Interviewer: Which surface of the target does the binder cover?

Designer: Mainly two loop stretches of a DUF2917 domain-containing protein from Xanthomonadales. They offer small polar residues, exposed backbone, several charges, a tryptophan and a proline. Every structure and binding change here is a computed prediction, not a measurement.

Interviewer: The target sequence is: MGLSDAPIASRAKGTISGWEPGTEFSLENGQVWKVLKGKLRLDSPRESPEIRVVPGIAGRWFLEVDPELPKARVYRID

The starting binder, a 123-residue nanobody, is: QVQLQESGGGLVQAGGSLRLSCTASGRTDSINLVGWFRQAPGKDREFVAAILWSSDSSDNAGSVKGRFTISRDNAKNTVYLQMNSLKPEDTAVYYCAALTSFGIFSTDNADYWGQGTQVTVSS

The two are predicted to dock like this:
């Protein structure tokens, strides 16, 4: 618990080939994040990629598999 | 409605090579990813490699990068795992698995599994 929300970095538990609303990202830090909005197909699968979950405005959270690609809007479900 | 059948396991000396096959049947058009997991005695099942069903794009676990190559033969609905430079720690039952969705592909989230094929690497 801190004075402000900070980005969360952790590896995904598994191989990611893309996401869509409803996709669940289980992270090695024990958190599980579910996609609310966004859909993307990756050009290749990524095993255990570094994931960043970053805060946005109005209490929103965004999940980033690759900084060069669109983020998914996510919420925590664990 | 997807069945997966592994083959190609066996006994091989350390430093040797072996090629595993996984043949898919049934509704194979529904498959997004196919891959290999393995389970060594006394250990949890772990990811080895995966390939997109619709392309030749793939990724491997770090522990096998440079030694194992996953590939696909579209005409045969078959995925291969070429295992080179085998070590005794590669000894395990190797399982083929498939995922039909965009979920994370893992031991806890695969839709179909084969029965497994034993690979034993002797020193």
């Amino acid at each position: 618990m801190g004075l402000s929300d900070a980005p969360i970095a952790s590896r995904a538990k598994g191989t990611i080939s893309g996401w869509e609303p409803g996709t669940e990202f289980s992270l090695e830090n024990g958190q599980v994040w579910k996609v609310l909005k966004g859909k993307l197909r990756l050009d290749s699968p990524r095993e255990s990629p570094e994931i960043r979950v970053v805060p946005g405005i109005a209490g929103r959270w965004f999940l980033e598999v690759d900084p060069e690609l669109p983020k998914a809007r996510v919420y925590r479900i664990d | 409605q997807v069945q997966l059948q592994e083959s190609g396991g066996g006994l091989v000396q350390a430093g040797g090579s072996l090629r595993l096959s996984c043949t898919a049947s049934g509704r194979t058009d529904s498959i997004n990813l196919v891959g290999w997991f393995r389970q060594a005695p006394g250990k949890d099942r772990e990811f080895v490699a995966a390939i997109l069903w619709s392309s030749d794009s793939s990724d491997n676990a770090g522990s096998v990068k440079g030694r194992f190559t996953i590939s696909r033969d579209n005409a045969k609905n078959t995925v291969y795992l070429q295992m080179n430079s085998l070590k005794p720690e590669d000894t395990a039952v190797y399982y083929c698995a498939a995922l039909t969705s965009f979920g994370i592909f893992s031991t806890d989230n695969a839709d179909y599994w084969g029965q497994g094929t034993q690979v034993t690497v002797s020193s």

Numbering runs sequentially along each chain, without an antibody scheme, and mutations are always in the binder.

Take Leu52Phe in CDR2 with Ile104Ala and Phe105Ala in CDR3. Leu52 rests on target Pro45, Ile104 on target Gly14 and Phe25, and Phe105 on target Thr15, with a backbone hydrogen bond too. Is this an upgrade over the start?

Designer: No, it's a large predicted downgrade. The binder cannot be placed reliably, so there are no new contacts to read, and no single mutation can be blamed.

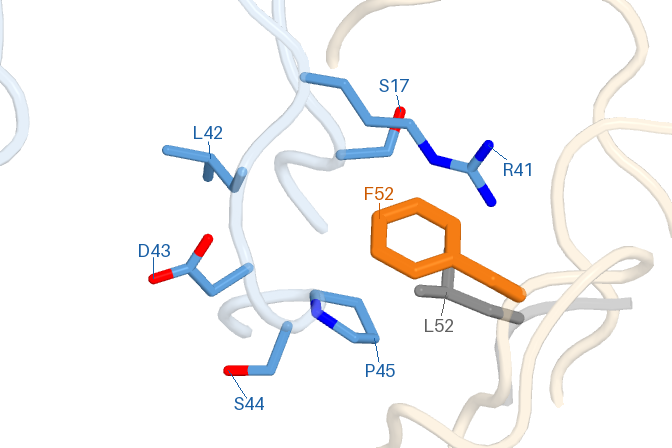
Leu52Phe is shown near target Ser17 and Pro45, with the old side chain gray, the new one orange and target residues blue. Throughout, dashed lines are the polar contacts of just the one model drawn; some don't hold up in repeat predictions, and the text doesn't count them.

Interviewer: Leu52Trp alone replaces the leucine on target Pro45. Does binding go up, down or stay flat?

Designer: Far down in the prediction, again without a trustworthy binding position. Tryptophan's double ring may be too bulky here.

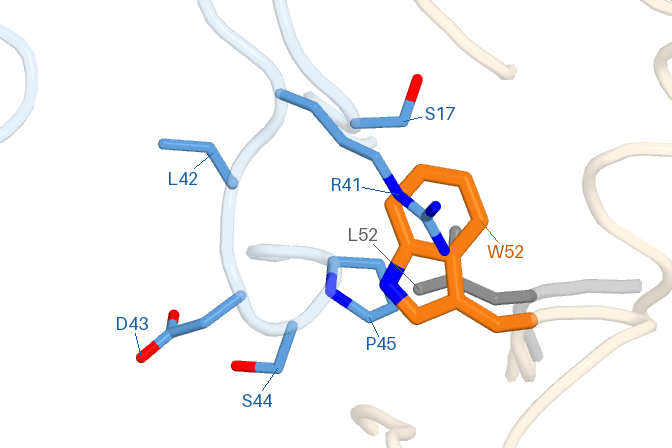
Leu52Trp is shown near target Ser17, Leu42 and Pro45.

Interviewer: With only Leu52Phe at that same contact, does the nanobody bind more or less tightly?

Designer: More tightly, the model suggests, making this the best design so far. The ring keeps target Pro45 and reaches Ser17, Leu42 and Ser44, probably filling space that leucine leaves empty. Binder Gly103 also gains a backbone hydrogen bond with target Ser17, and binder Phe102 reaches target Lys39 and Leu40.

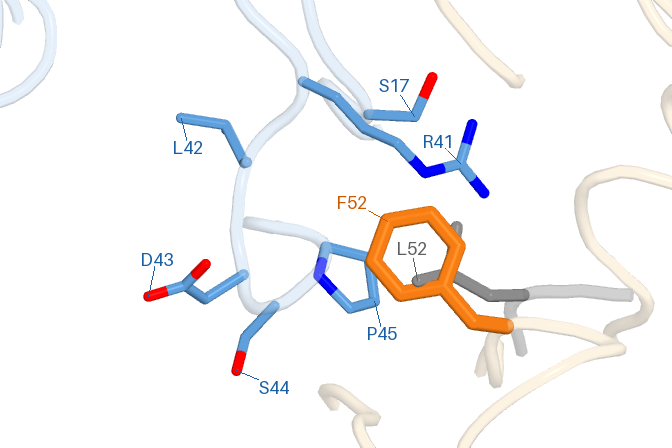
Leu52Phe is shown with target Ser17, Leu42, Ser44 and Pro45.

Interviewer: Now Ser57Val, Phe102Met and Ile104Asn. Ser57 hydrogen-bonds to the target's Asp43 backbone, Phe102 spans both target loops, and Ile104 touches target Gly14, Ile16, Thr23 and Phe25. Would switching improve our binder?

Designer: No, a large predicted setback. Val57 loses that hydrogen bond, Met102 covers less, and Asn104 bonds to the target backbone at Lys13 and Ser26. Binder Gly103 loses its bonds to target Ser17. Any of these shifts could contribute.

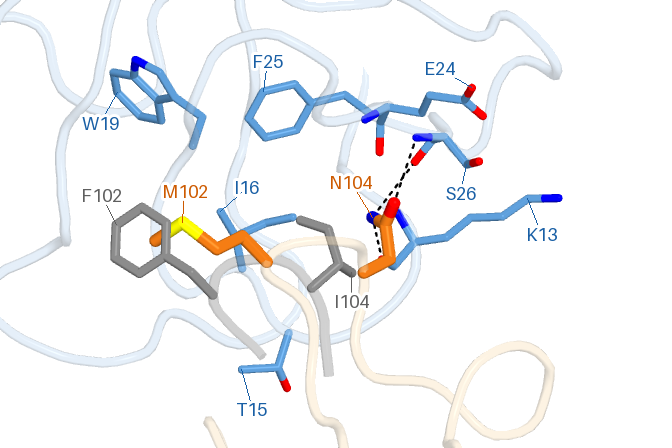
Phe102Met and Ile104Asn are shown with target Lys13, Trp19 and Ser26.

Interviewer: Phe52Val removes the ring lying against target Ser17, Leu42, Ser44 and Pro45. What is the expected effect?

Designer: It's expected to diminish binding greatly. Valine touches only target Pro45, and is presumably too short to bridge the loops.

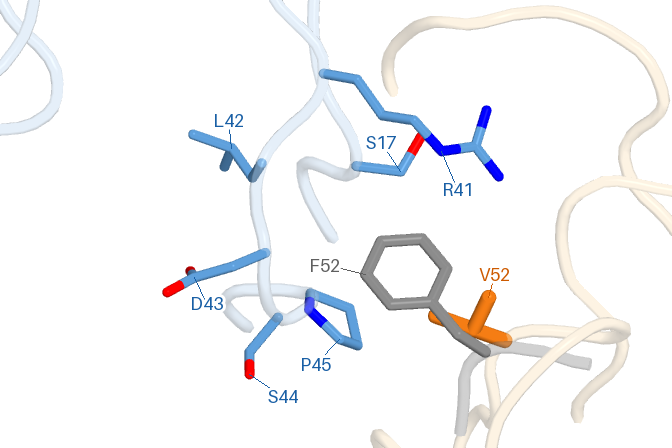
Phe52Val is shown with target Ser17, Leu42 and Pro45.

Interviewer: Phe102Tyr adds a hydroxyl to the ring covering target Gly18 to Glu20 and Lys39 to Arg41. An upgrade?

Designer: No, a predicted sideways move, so phenylalanine stays. Tyrosine keeps those contacts except Gly18, and binder Ser54 gains a hydrogen bond to target Arg41. The hydroxyl seems to add little.

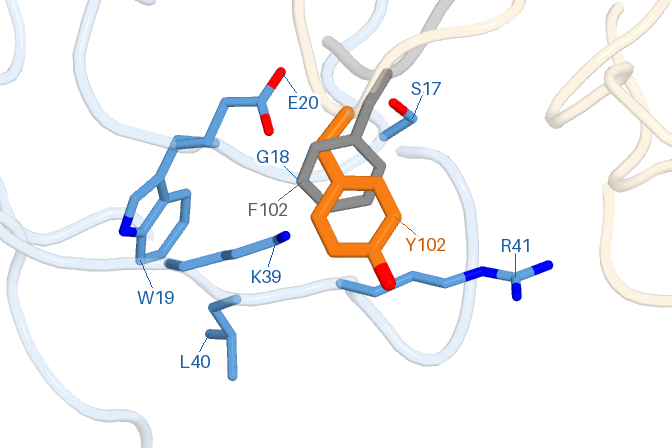
Phe102Tyr is shown with target Trp19, Glu20 and Arg41.

Interviewer: Ser54Asp changes a CDR2 serine with no steady contact in the best design so far. Up, down or flat?

Designer: Up, by prediction, and it's carried forward. The aspartate forms a salt bridge with target Arg41, which also gains a hydrogen bond from the backbone of binder Asn32. Pairing opposite charges plausibly helps in this setting.

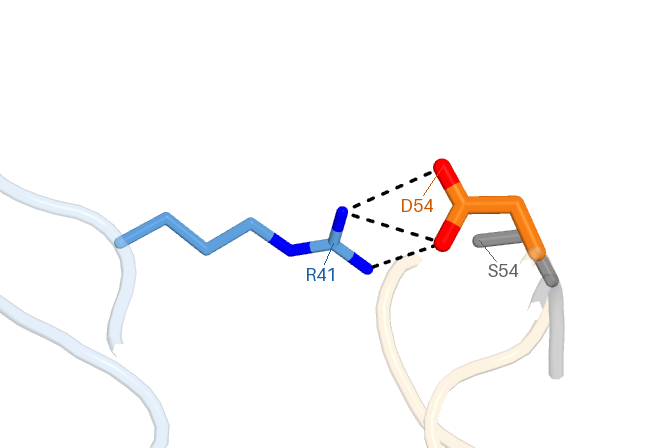
Ser54Asp is shown with target Arg41.

Interviewer: Binder Ser106, in CDR3, also lacks a steady partner. After Ser106Thr, is binding tighter or looser?

Designer: Apparently neither; computed binding looks unchanged, and the variant is set aside. Threonine only grazes target Lys13 and Gly14, probably too lightly to matter.

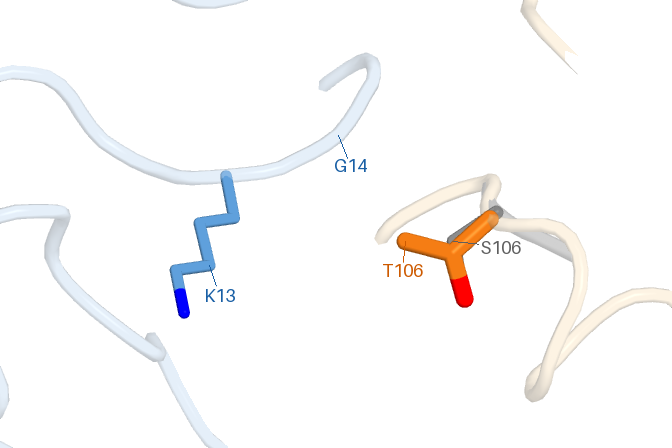
Ser106Thr is shown with target Lys13 and Gly14.

Interviewer: Consider Asn32Tyr, Gly103Ser and Ile104Ala. Asn32, in CDR1, hydrogen-bonds to target Ser17 and Arg41, Gly103 bonds to target Ser17, and Ile104 lies against target Gly14, Ile16, Thr23 and Phe25. Would this swap be an improvement?

Designer: No, a predicted setback. Tyr32 still bonds to target Ser17 but only leans on Arg41, while Ser103 and Ala104 barely reach the target. Lost hydrogen bonds or packing could be responsible, but this variant can't separate them.

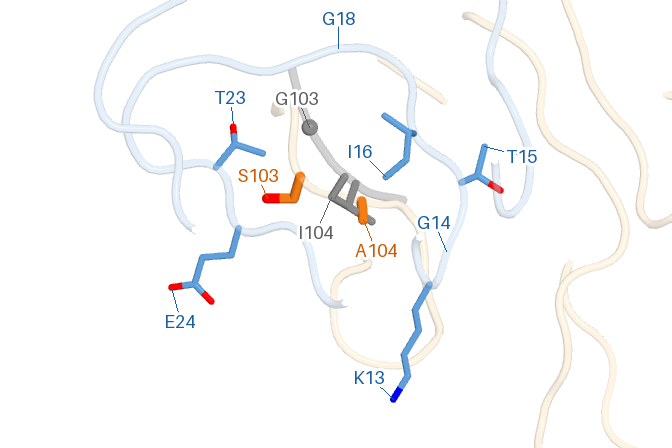
Ile104Ala and Gly103Ser are shown with target Thr15, Ile16 and Thr23.

Interviewer: Ser57Arg replaces the serine that bonds to the target's Asp43 backbone and touches Ser44. What should we expect?

Designer: No real effect on predicted binding, so serine stays. Arginine lies along both target residues and hydrogen-bonds to Ser44 instead, perhaps an even trade.

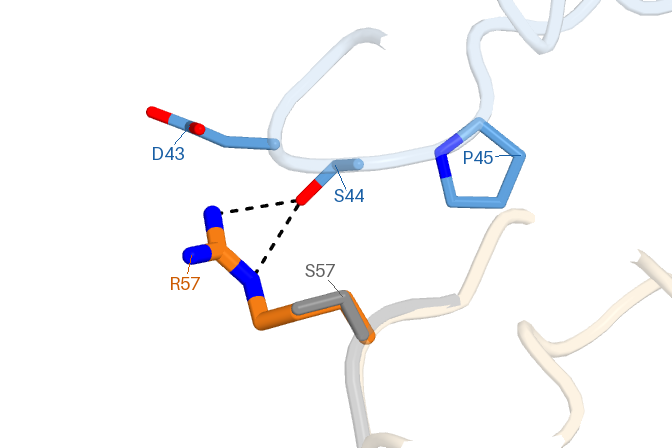
Ser57Arg is shown with target Asp43, Ser44 and Pro45.

Interviewer: Now Gly103Ser and Ile104Ala with Ser106Thr. That changes the glycine bonded to target Ser17, the isoleucine reaching target Phe25, and an unpartnered serine. Is it an upgrade?

Designer: Yes, a predicted upgrade, and all three join the best design so far. The new residues only brush the target between Lys13 and Ile16. Binder Phe102 gains target Ser17 and Gly18 but loses Lys39, and other contacts disappear too, so the contacts don't explain the gain. The comparison does suggest that Asn32Tyr hurt the earlier combination.

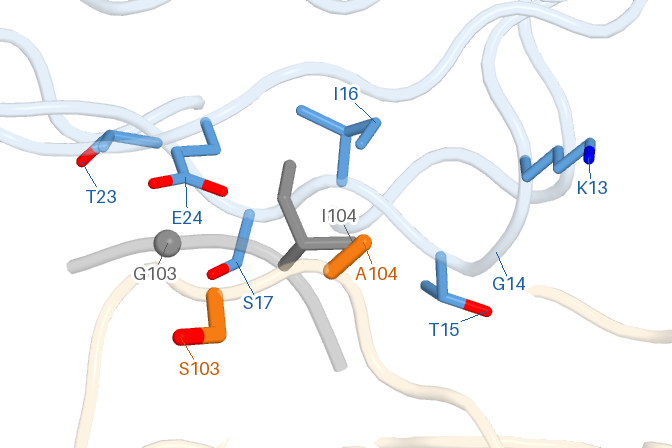
Ile104Ala and Gly103Ser are shown with target Lys13 through Ser17.

Interviewer: Binder Phe102 now covers target Ser17 to Glu20, plus Arg41. With Phe102Tyr in this setting, is it up, down or flat?

Designer: Flat in the model. Tyrosine touches the same residues, and its hydroxyl apparently finds nothing useful to do.

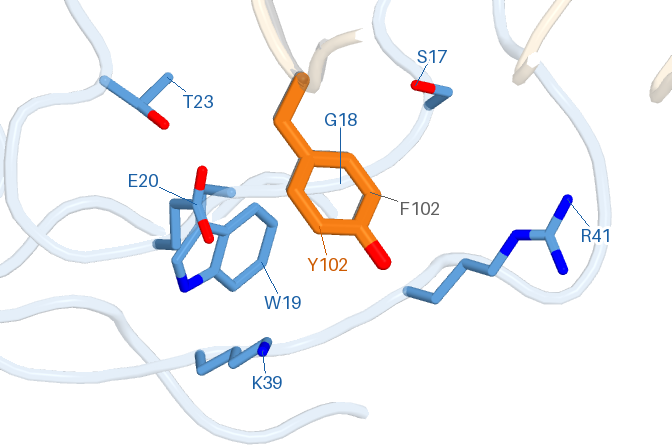
Phe102Tyr is shown with target Ser17, Trp19 and Arg41.

Interviewer: Asp54Ser takes away the charge paired with target Arg41. Does the nanobody hold on more or less firmly?

Designer: Neither, going by the prediction, and aspartate stays. Serine now hydrogen-bonds to target Arg41, which may compensate. The salt bridge's advantage seems to depend on the surrounding design.

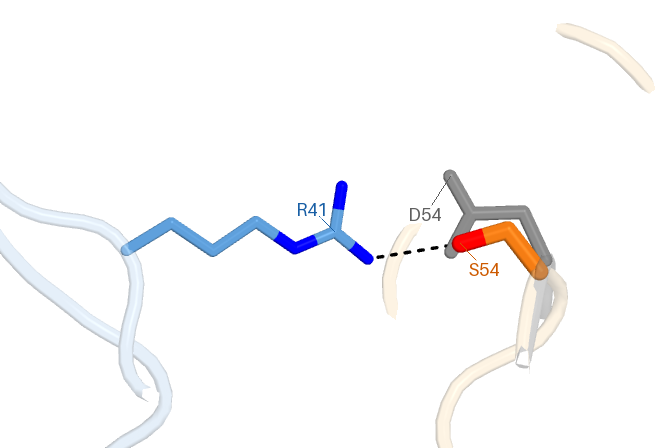
Asp54Ser is shown with target Arg41.

Interviewer: Ser101Asn alters a CDR3 residue that just skims target Ser17. Would it improve our binder?

Designer: No, the predicted change is lateral. Asparagine skims the same residue, suggesting that this position contributes little.

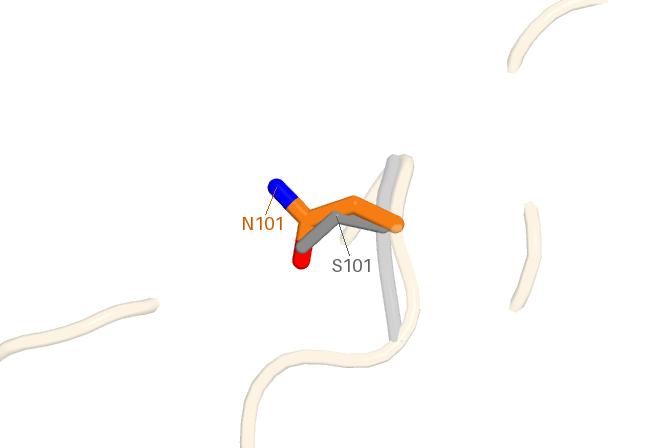
Ser101Asn is shown with no target residue close enough to draw.

Interviewer: Phe102Val removes the ring over target Ser17 to Glu20 and Arg41. What's the expected effect?

Designer: Essentially none is expected, so phenylalanine stays. Valine keeps only target Trp19 and Glu20. Those may be the contacts that count, or this side chain may matter less than its footprint implies.

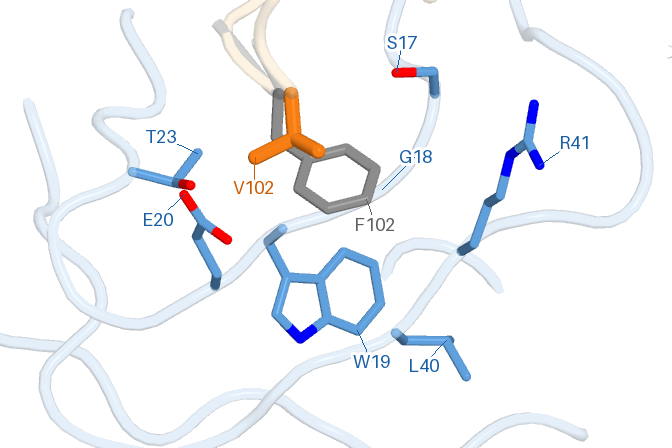
Phe102Val is shown with target Trp19, Glu20 and Arg41.

Interviewer: Phe52Pro replaces the ring nestled against target Ser17, Arg41, Leu42, Ser44 and Pro45. An upgrade?

Designer: No, a large predicted downgrade. Proline retains only target Pro45, while binder Asp54 loses its salt bridge and binder Ser57 lets go of target Asp43 and Ser44. Besides leaving a gap, proline may distort CDR2.

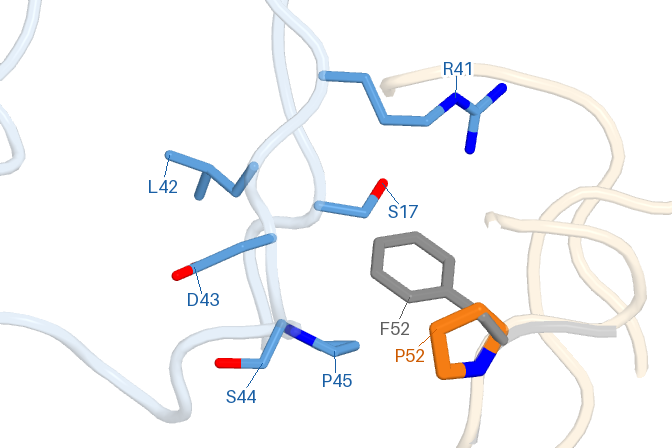
Phe52Pro is shown with target Ser17 and Arg41 through Pro45.

Interviewer: Ser58Phe changes a CDR2 residue whose backbone hydrogen-bonds to target Ser44. Up, down or flat?

Designer: Flat, as computed. Phenylalanine makes only glancing contact with target Ser44 and Pro45, and seems to find no pocket.

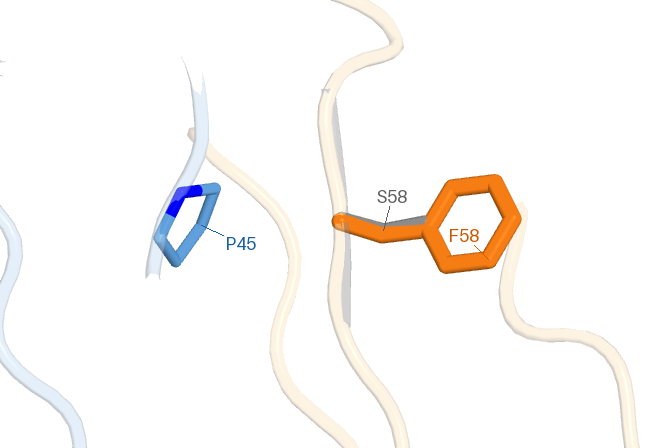
Ser58Phe is shown with target Pro45.

Interviewer: Asp59Glu lengthens the CDR2 residue bonded to the target's Glu47 backbone. Is binding stronger or weaker?

Designer: Modelled binding looks unchanged, so aspartate stays. Glutamate keeps the bond and adds contact with target Pro45, Arg46 and Glu47. Either acid apparently serves.

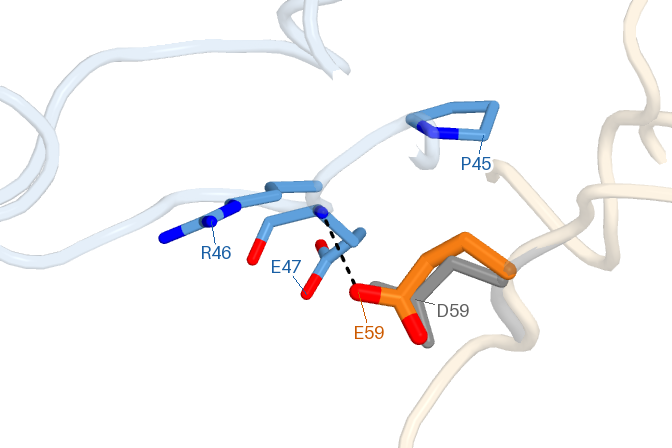
Asp59Glu is shown with target Pro45, Arg46 and Glu47.

Interviewer: Take Phe52Leu, Asp59Glu and Thr106Val. Phe52 bridges the target loops, Asp59 bonds to target Glu47, and Thr106 grazes target Lys13 and Gly14. Would switching be an improvement?

Designer: No, a large predicted setback. Leu52 reaches only target Pro45, and binder Leu33 loses target Ser17. Glu59 keeps its bond and Val106 remains peripheral. Losing the ring is the likeliest cause, given the other position 52 variants, though Thr106Val is never examined alone.

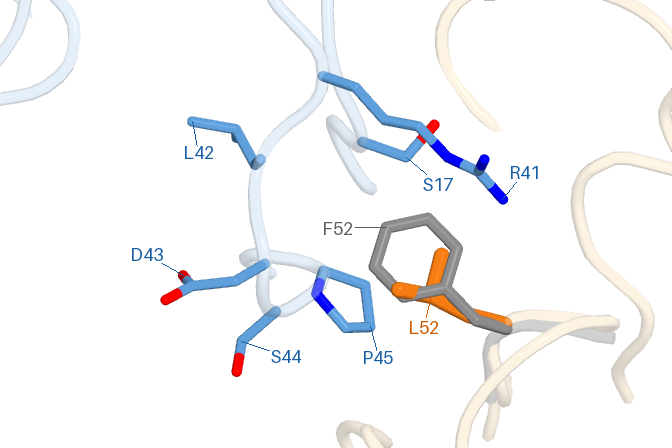
Phe52Leu is shown with target Ser17, Leu42 and Pro45.

Interviewer: Which design comes out best overall?

Designer: The one carrying Leu52Phe, Ser54Asp, Gly103Ser, Ile104Ala and Ser106Thr. It is predicted to bind far better than the start, with a confidently modelled interface.

Its sequence is: QVQLQESGGGLVQAGGSLRLSCTASGRTDSINLVGWFRQAPGKDREFVAAIFWDSDSSDNAGSVKGRFTISRDNAKNTVYLQMNSLKPEDTAVYYCAALTSFSAFTTDNADYWGQGTQVTVSS

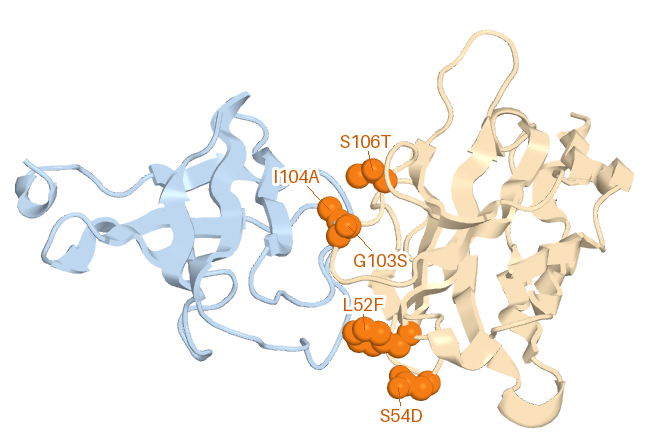
The whole final complex is shown with the target pale blue, the binder pale orange and side chains that differ from the start as orange spheres.

Interviewer: So what does this target want from a binder?

Designer: Above all, the predictions favor phenylalanine at binder position 52, reaching from target Ser17 across to the loop between Arg41 and Pro45. Leucine, valine and proline appear to cover too little, and tryptophan may be too large.

Around that ring, they favor polar partners. Binder position 54 suits an aspartate facing target Arg41, though serine does about as well in the final setting. Binder Asn32 bonds to target Ser17 and Arg41, and tyrosine is a doubtful replacement. Serine or arginine at binder position 57, and either acid at 59, supply hydrogen bonds along the same loop as target Pro45.

In CDR3, they favor Ser103, Ala104 and Thr106 as a set. Binder Phe105, which touches target Thr15 and pairs with its backbone, looks worth keeping, although its removal is never isolated. Binder position 102 accepts phenylalanine, tyrosine or valine, and the larger residues tried at 58 and 101 bring nothing. Avoid adding bulk simply to gain contacts, and avoid disturbing the fit at position 52, where predicted binding is most clearly sensitive.